Designing an antibody Fv against ClpS

The surface this antibody covers on ClpS, the ATP-dependent Clp protease adapter protein from Cyanobacteriota, consists of two helical stretches, the loop between them and a short piece of strand. It mixes hydrophobic methionines and valines with polar glutamines.

The target sequence is: MSVEIIQKPSTVRKLAPRYRVLLHNDDFNPMEYVVQTLMATVPSLTQPQAVNVMMEAHTNGMGLVIVCALEHAEFYAETLNNHGLSSSIEPDD

The starting Fv is: VH: QVQLVQSGAEVKKPGASVKVSCKASGYTFTSYFMNWMRQAPGQGLEWMGWILAEFGWTTYADKFQGRVTFTLDTSISTAYMELSRLRSDDTAVYYCARLDDDLLSLEYWGQGTLVTVSS VL: DVVMTQSPLSLPVTLGQPASISCRSSQSLVDAQGDNSLHWYLQKPGQSPQLLIYLASNRFSGVPDRFSGSGSGTDFTLKISRVEAEDVGVYYCMQNLGSHSTFGQGTKLEIK

A model of the two together, with the target as the first chain:
Amino acid sequence: MSVEIIQKPSTVRKLAPRYRVLLHNDDFNPMEYVVQTLMATVPSLTQPQAVNVMMEAHTNGMGLVIVCALEHAEFYAETLNNHGLSSSIEPDD
Amino acid sequence: QVQLVQSGAEVKKPGASVKVSCKASGYTFTSYFMNWMRQAPGQGLEWMGWILAEFGWTTYADKFQGRVTFTLDTSISTAYMELSRLRSDDTAVYYCARLDDDLLSLEYWGQGTLVTVSS
Amino acid sequence: DVVMTQSPLSLPVTLGQPASISCRSSQSLVDAQGDNSLHWYLQKPGQSPQLLIYLASNRFSGVPDRFSGSGSGTDFTLKISRVEAEDVGVYYCMQNLGSHSTFGQGTKLEIK
Repeated sequence: MSVEIIQKPSTVRKLAPRYRVLLHNDDFNPMEYVVQTLMATVPSLTQPQAVNVMMEAHTNGMGLVIVCALEHAEFYAETLNNHGLSSSIEPDD
Repeated sequence: QVQLVQSGAEVKKPGASVKVSCKASGYTFTSYFMNWMRQAPGQGLEWMGWILAEFGWTTYADKFQGRVTFTLDTSISTAYMELSRLRSDDTAVYYCARLDDDLLSLEYWGQGTLVTVSS
Repeated sequence: DVVMTQSPLSLPVTLGQPASISCRSSQSLVDAQGDNSLHWYLQKPGQSPQLLIYLASNRFSGVPDRFSGSGSGTDFTLKISRVEAEDVGVYYCMQNLGSHSTFGQGTKLEIK
């Protein structure tokens, strides 16, 4: 038996990992297309939120689309990329 | 003090068009969504759509798609709603209201414009 | 489009008594920021609608503290702790998540 081991290292309850979905600047697509595609892909974005994400990407190089679970983040980023936008995910820590 | 002042009441015949104006003051007109609603006599509020003043982008409720057009004249801070091929059930009070980006809600409303469609 | 269902549609209340209005949406109204995109308006007789509560639970400036909103996701409630004569009118909930907004049918509050 190991001293520290033992016993039982207490089990820390893990929170579900969260991921940031990012939109990167895009000089090729019209701004209206970017906003429409964001709203169609991420149904929880309001119109002002989608416009703000597009403007952040345009002015700052990157905009935060949403923070969500990995499976949703992967789906959103993949769908955005399939529609010709530039999107990635990263852990939210 | 934000104000939205709408054009006066109109009487139209079926088949005509109507264009209601909404003149804005007290804020930067181009920074906000302008929404349009209507209310038939004795009935509830019905959302018709919005226009984003900065870019002129529009969204229309499905019911009005093809009959309604929103436009702007930014030089006089005025939004317009035009409804074509009028029918008697288009008789309503028409409202403009500004969406606030922080509240995400319709903070300021115009006084309403009664449009009566009758033969 | 998201369907908004209010109940009751007619609400007679004795002065000084509480009132409660329910609003249900056909889908979740939680937005990308975690806020509920649900708002309450009052239309007093002969007036334009006025904002009471935004984002489900926040009182708009100048709204008396007897008004409160609560709820999350699909079920929302507007409460008036003690109804006053000036509270007469039609109450509407509205959602504006996504590209299309929709109103509930309205609840007419009357003093009995």

Residues are numbered sequentially along each chain, with no antibody numbering scheme. At the start, the heavy chain lies against the target's helices, around M31, V35, Q47, P48 and V51. The light chain meets target S44 and L45 in the loop, Q47 and Q49 just beyond it, and I66 in the strand. All the structures and binding outcomes that follow are computed, and none comes from a measurement.

1. Light-chain S37 only grazes target T46, so what happens when S37K puts a long, positive side chain there? Predicted affinity decreases sharply, and the Fv can no longer be placed reliably on the target. There are no new contacts to read, but lysine probably brings more bulk or charge than this spot can accommodate.

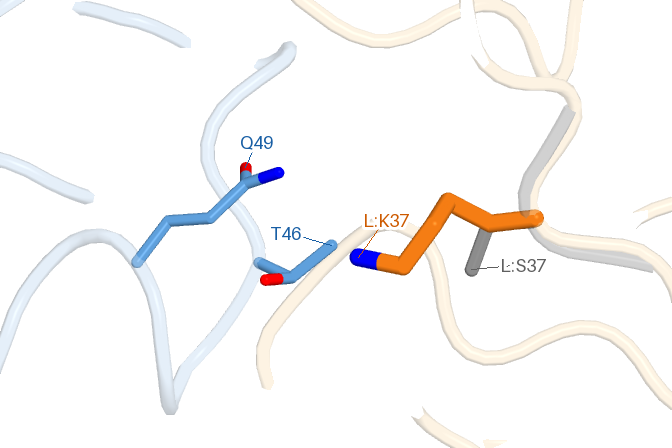
Light-chain S37K is overlaid on the earlier pose, with the old side chain gray, the new one orange, and target T46 and Q49 blue. Dashes in these pictures mark polar contacts in a single prediction; some don't hold up in repeat predictions, and the text doesn't count them.

2. What about heavy-chain D101V with light-chain D31Q, where the first aspartate brushes target P48 and the second lies against target Q49 and hydrogen-bonds to it? This design is expected to be a much weaker binder, with no dependable bound structure. Disturbing the bond to Q49 is a plausible cause, but both swaps remove a negative charge, and either could be responsible.

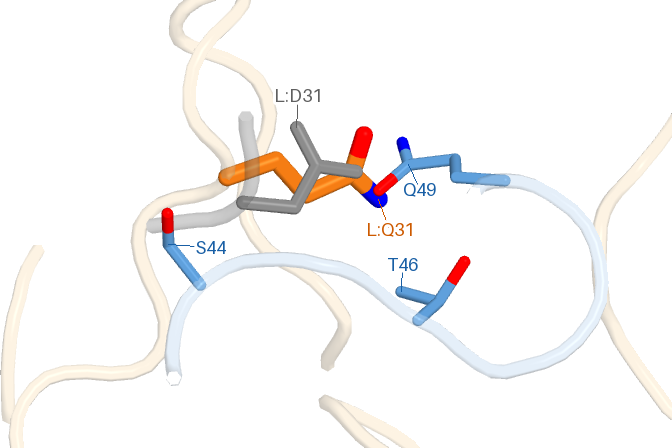
Light-chain D31Q is overlaid on the earlier pose beside target S44, T46 and Q49.

3. Heavy-chain L52 rests against target V51; does moving its branch point with L52I matter? Predicted affinity stays about the same, and the starting design is kept. Isoleucine only skims target Q47 and V51. Heavy-chain W50 gains a hydrogen bond to Q47 while the backbones of light-chain G98 and S99 lose theirs, so the changes may roughly offset each other.

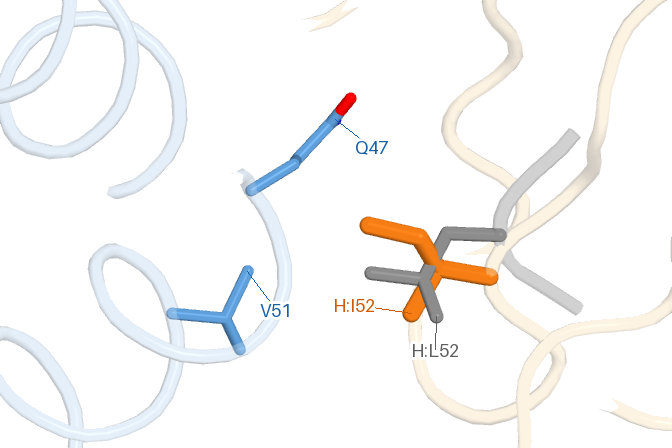
Heavy-chain L52I is shown with target Q47 and V51.

4. Heavy-chain W50 contacts target Q47, heavy-chain F55 and W57 between them cover target M31, E32 and V35, and light-chain V30 just reaches target S44. How does heavy-chain W50D/F55L/W57H with light-chain V30H fare? The modelled interface deteriorates severely, leaving the binding position uncertain. Replacing these large aromatics likely strips away hydrophobic cover for the helices, though no single swap can be blamed.

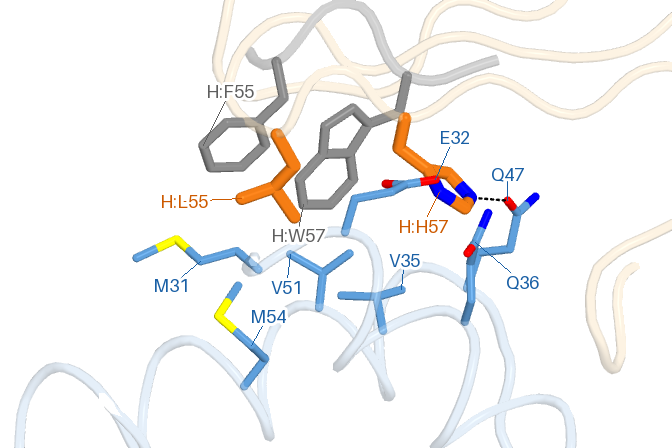
Heavy-chain F55L/W57H is shown with target residues including M31, E32, V35 and M54.

5. Light-chain A32 touches target L45 and I66 and makes a backbone-to-backbone hydrogen bond with target S44; what does the hydroxyl of A32S do? Predicted affinity is essentially unchanged, and the swap is not carried forward. Serine keeps the S44 bond and the I66 contact, and trades packing against L45 for a hydrogen bond to target Q49. Contacts along light-chain L97 to S99 also rearrange. A small polar residue seems tolerated without offering a net gain.

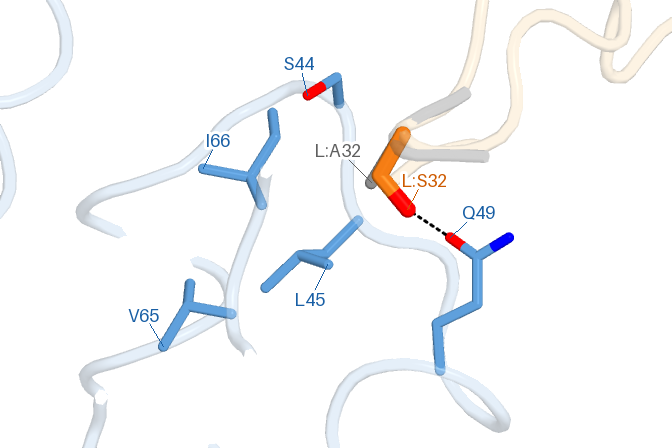
Light-chain A32S is shown among target S44, L45, Q49 and I66.

6. What follows from heavy-chain F33L, replacing a ring that sits on target Q47 and P48, together with light-chain D31R, replacing the partner of target Q49? Predicted affinity decreases steeply, and no trustworthy complex emerges. Leucine lacks the ring's flat face, while arginine is longer than aspartate and opposite in charge; either difference could spoil the fit.

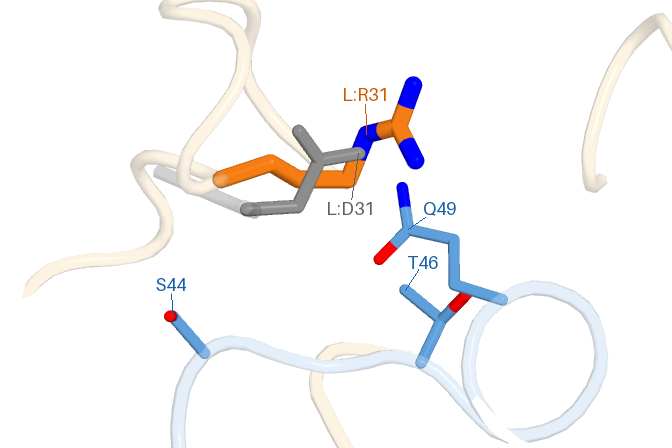
Light-chain D31R is laid onto the earlier pose near target S44, T46 and Q49.

7. Heavy-chain L52 and L104 lean on target V51 and P48 respectively, while heavy-chain D101 grazes P48 and light-chain N96 grazes target T46 and Q47. Where does heavy-chain L52N/D101E/L104D with light-chain N96K lead? It gives what is expected to be a far weaker binder, whose placement is unresolved. One likely cost is setting polar groups against valine and proline side chains, which offer no hydrogen bonds in return, but the swaps cannot be separated.

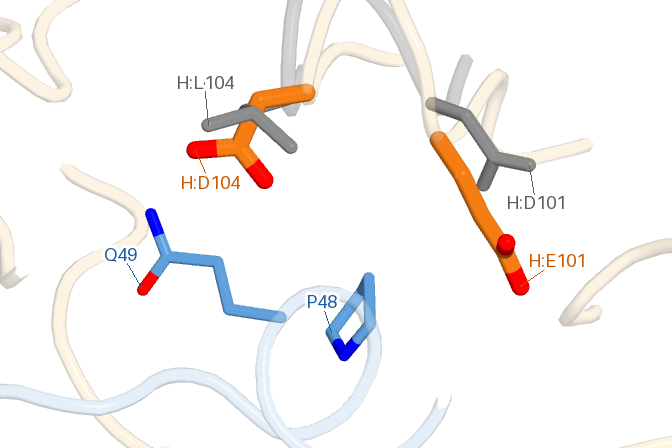
Heavy-chain D101E/L104D is shown beside target P48 and Q49.

8. Heavy-chain E107 has no lasting contact with the target, so what should we expect of E107A? Predicted affinity decreases. Alanine makes no steady contact either; elsewhere, heavy-chain F55 picks up target M54 and light-chain G98 loses its backbone hydrogen bond to target Q47. The effect may be indirect, through the shape or charge of the heavy chain's third binding loop.

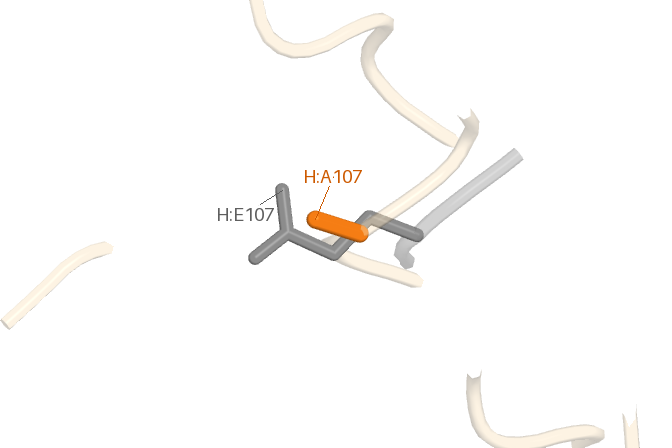
Heavy-chain E107A is shown with no target residue close enough to draw.

9. Does a larger hydrophobic residue at that same position, heavy-chain E107I, behave like alanine or differently? This design is also expected to be a weaker binder than the best design so far. Isoleucine forms no steady contact, and the contacts do not explain the result. Since both replacements cost something, the glutamate itself probably contributes.

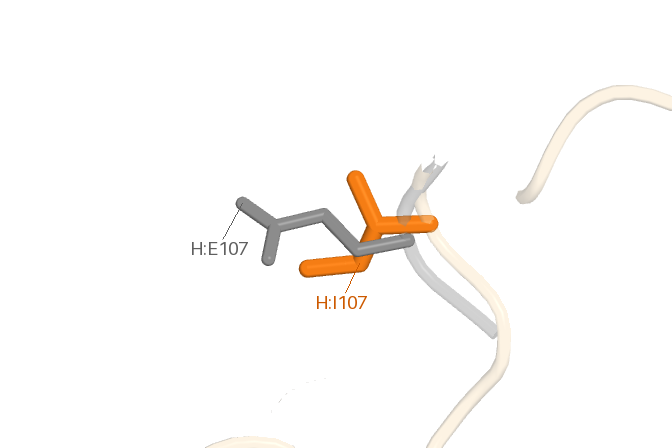
Heavy-chain E107I is shown with no target residue in drawing range.

10. What does light-chain D31K do by itself, exchanging the aspartate that hydrogen-bonds to target Q49 for lysine? The modelled interface deteriorates drastically, and no reliable binding position remains. Here the loss belongs to position 31 alone. Aspartate can accept a hydrogen bond from a glutamine amide at short reach, whereas lysine is a long, positive donor, which probably mismatches the site.

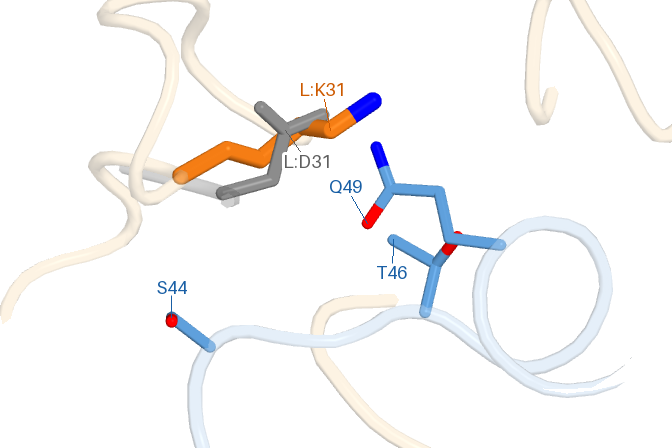
Light-chain D31K is superimposed on the earlier pose with target S44, T46 and Q49.

11. How about heavy-chain F55I with light-chain D31H/S37Q/N96H? The old phenylalanine contacts target M31, the aspartate bonds to target Q49, and the serine and asparagine lightly touch the target around T46. Predicted affinity decreases greatly, and the complex is too uncertain to read. Larger light-chain residues may crowd the target from T46 to Q49, although losing the aspartate could be enough.

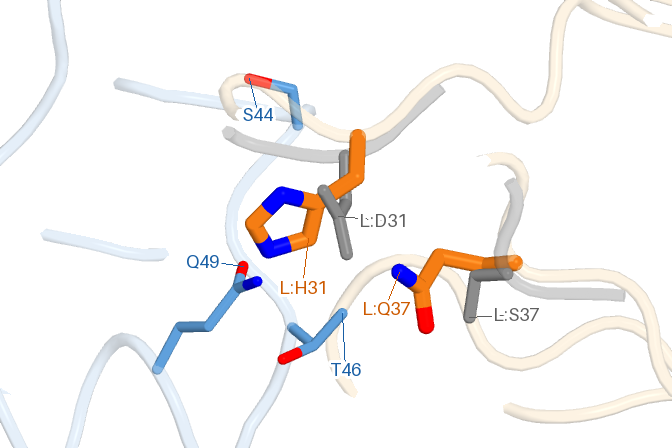
Light-chain D31H/S37Q is overlaid on the earlier pose by target S44, T46 and Q49.

12. What happens when light-chain A32Y puts a large ring where alanine meets target S44, L45 and I66? The design is expected to be a weaker binder. Yet tyrosine keeps those contacts and reaches target Q49 and V65, while heavy-chain T59 and light-chain N96 gain hydrogen bonds to target Q36 and Q47 respectively. The added contacts do not account for the decline; perhaps fitting the ring introduces strain.

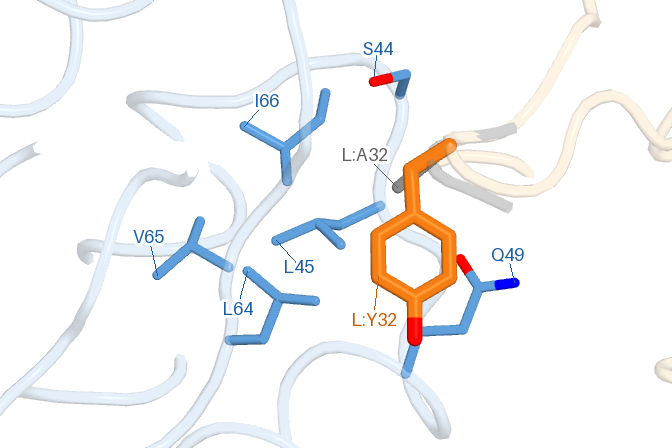
Light-chain A32Y is shown with target S44, L45, Q49, V65 and I66.

13. Heavy-chain F33 and L99 both press on target P48, light-chain D31 bonds to target Q49, and light-chain L97 rests on target S44. What comes of heavy-chain F33E/L99I with light-chain D31Y/L97T? The modelled interface deteriorates badly, with no credible bound arrangement. A charge beside the proline and the loss of the aspartate are both reasonable suspects, though neither is isolated here.

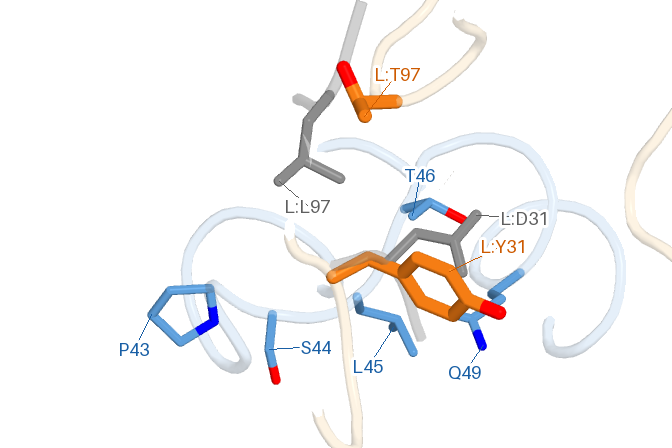
Light-chain D31Y/L97T is laid onto the earlier pose along target P43 to T46 and Q49.

14. Heavy-chain W57 covers target M31, E32 and V35, and light-chain N96 brushes target T46 and Q47; what is the effect of heavy-chain W57F with light-chain N96T? Predicted affinity increases, making this the best design so far, and both swaps carry forward. Phenylalanine keeps the old contacts and adds target M54, while threonine only skims T46. Heavy-chain W50 and the heavy-chain T58 backbone gain hydrogen bonds to target Q47 and E32 respectively, though the light chain loses some packing against target L45 and Q49. The smaller ring may settle better between the methionines, but either swap could supply the gain.

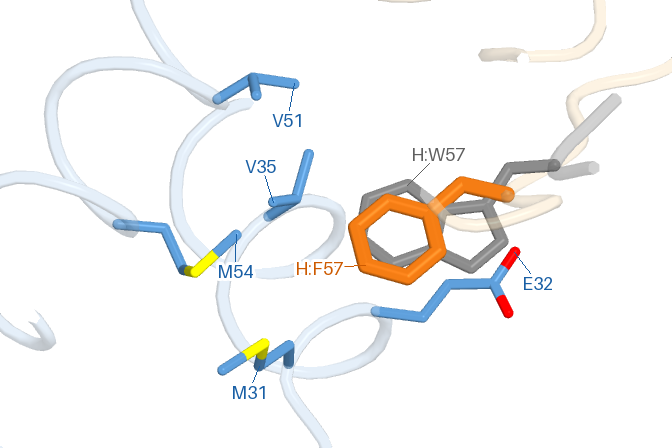
Heavy-chain W57F is shown against target M31, E32, V35, V51 and M54.

15. With heavy-chain F57 now spanning target M31, E32, V35 and M54, what does the smaller side chain of F57V do? Predicted affinity decreases sharply, so phenylalanine stays. Valine holds M31 and E32 but lets go of V35 and M54. The heavy-chain T58 backbone bond to E32 also disappears, although heavy-chain F55 gains contact with M31. Valine is apparently too short to bridge this hydrophobic patch.

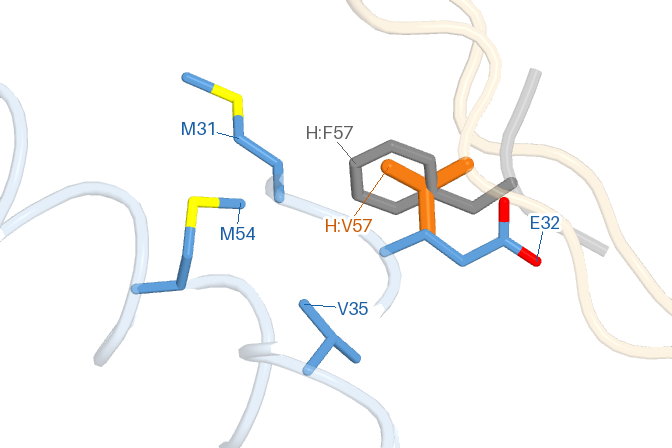
Heavy-chain F57V is shown with target M31, E32, V35 and M54.

16. Light-chain A32 at this stage touches target I66 and bonds to the backbone of target S44; how does A32V fare? The modelled interface improves, and this becomes the best design so far. Valine preserves the backbone bond and nestles against target S44, L45, Q49 and I66, while light-chain D31 regains its packing against Q49. A compact hydrophobic branch seems to fill space that serine cannot, without tyrosine's bulk, though those swaps were made in the starting design.

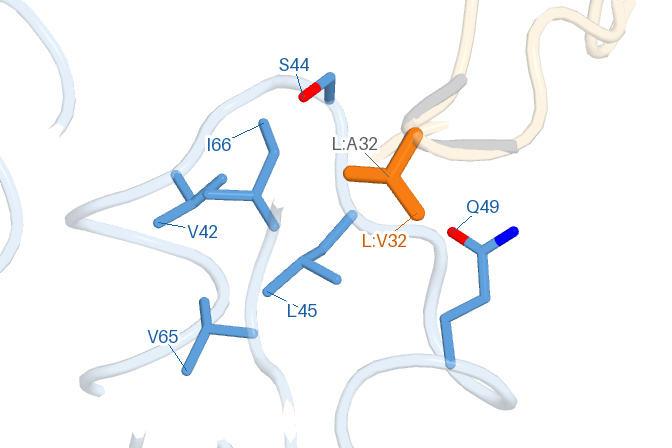
Light-chain A32V is shown among target S44, L45, Q49 and I66.

17. Light-chain S99 now lies against target M39; does removing its hydroxyl with S99A make a difference? Predicted affinity holds about level, and the swap is not adopted here. Alanine makes the same contact with M39, which suggests that the hydroxyl adds little.

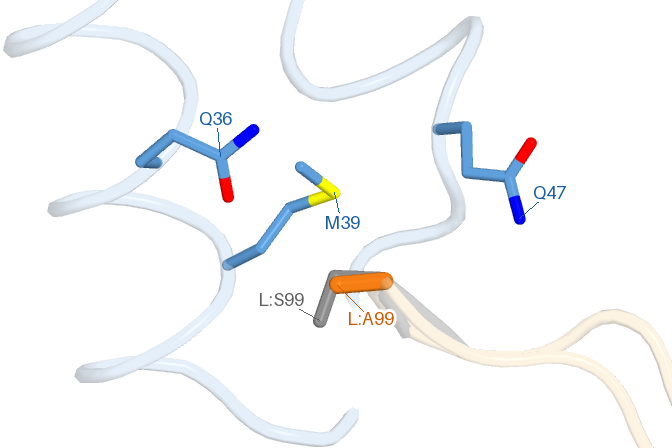
Light-chain S99A is shown near target Q36, M39 and Q47.

18. Heavy-chain L52 contacts target V51, heavy-chain E54 has no steady partner on the target, light-chain T96 grazes target T46, and light-chain S99 meets target M39. What results from heavy-chain L52Y/E54K with light-chain T96N/S99A? This design is expected to be a stronger binder, and all its swaps are kept. Tyrosine stays on V51, alanine stays on M39, lysine finds no lasting contact, and the restored asparagine brushes target T46 and Q47. Heavy-chain W50 loses its hydrogen bond to Q47. These contacts leave the gain unexplained; broader cover of V51 or the changed charge may help.

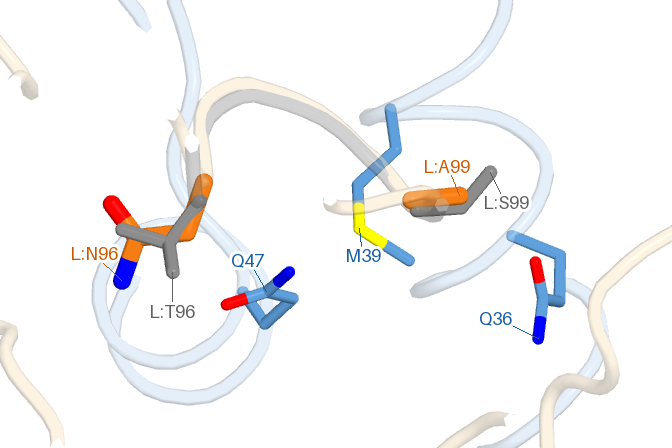
Light-chain T96N/S99A is shown with target Q36, M39 and Q47.

Design 18 is the best overall, with a confidently modelled interface and a predicted affinity far above that of the start. It carries heavy-chain L52Y/E54K/W57F and light-chain A32V/S99A.

Its sequence is: VH: QVQLVQSGAEVKKPGASVKVSCKASGYTFTSYFMNWMRQAPGQGLEWMGWIYAKFGFTTYADKFQGRVTFTLDTSISTAYMELSRLRSDDTAVYYCARLDDDLLSLEYWGQGTLVTVSS VL: DVVMTQSPLSLPVTLGQPASISCRSSQSLVDVQGDNSLHWYLQKPGQSPQLLIYLASNRFSGVPDRFSGSGSGTDFTLKISRVEAEDVGVYYCMQNLGAHSTFGQGTKLEIK

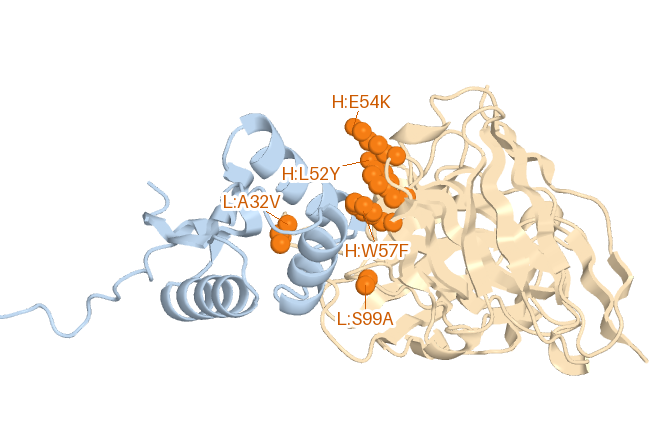
The final complex shows the target in pale blue and the binder in pale orange, with side chains that differ from the start as orange spheres.

So what does ClpS want from a binder? Over its helices, the predictions favor aromatic and hydrophobic cover. Heavy-chain position 57 suits a phenylalanine that reaches across target M31, V35 and M54, with heavy-chain F55 alongside on target M31 and M55. Heavy-chain F33, W50, Y52, L99 and L104 surround target Q47, P48 and V51, although the evidence for them comes mostly from combined swaps. Heavy-chain T58 and T59 add hydrogen bonds around target E32 and Q36.

On the light chain, the predictions favor aspartate at position 31 to bond with target Q49, and a compact hydrophobic valine at 32 against target L45 and I66. The backbones of light-chain V32 and G98 pair with the target loop at S44 and L45, light-chain L97 lies along that loop, and either serine or alanine serves at light-chain 99 against target M39.

The predictions argue against lysine at light-chain 31 or 37, tyrosine at light-chain 32, valine at heavy-chain 57 and, less certainly, polar or charged replacements in the hydrophobic cover. They also favor keeping heavy-chain E107, even though it makes no steady contact with the target.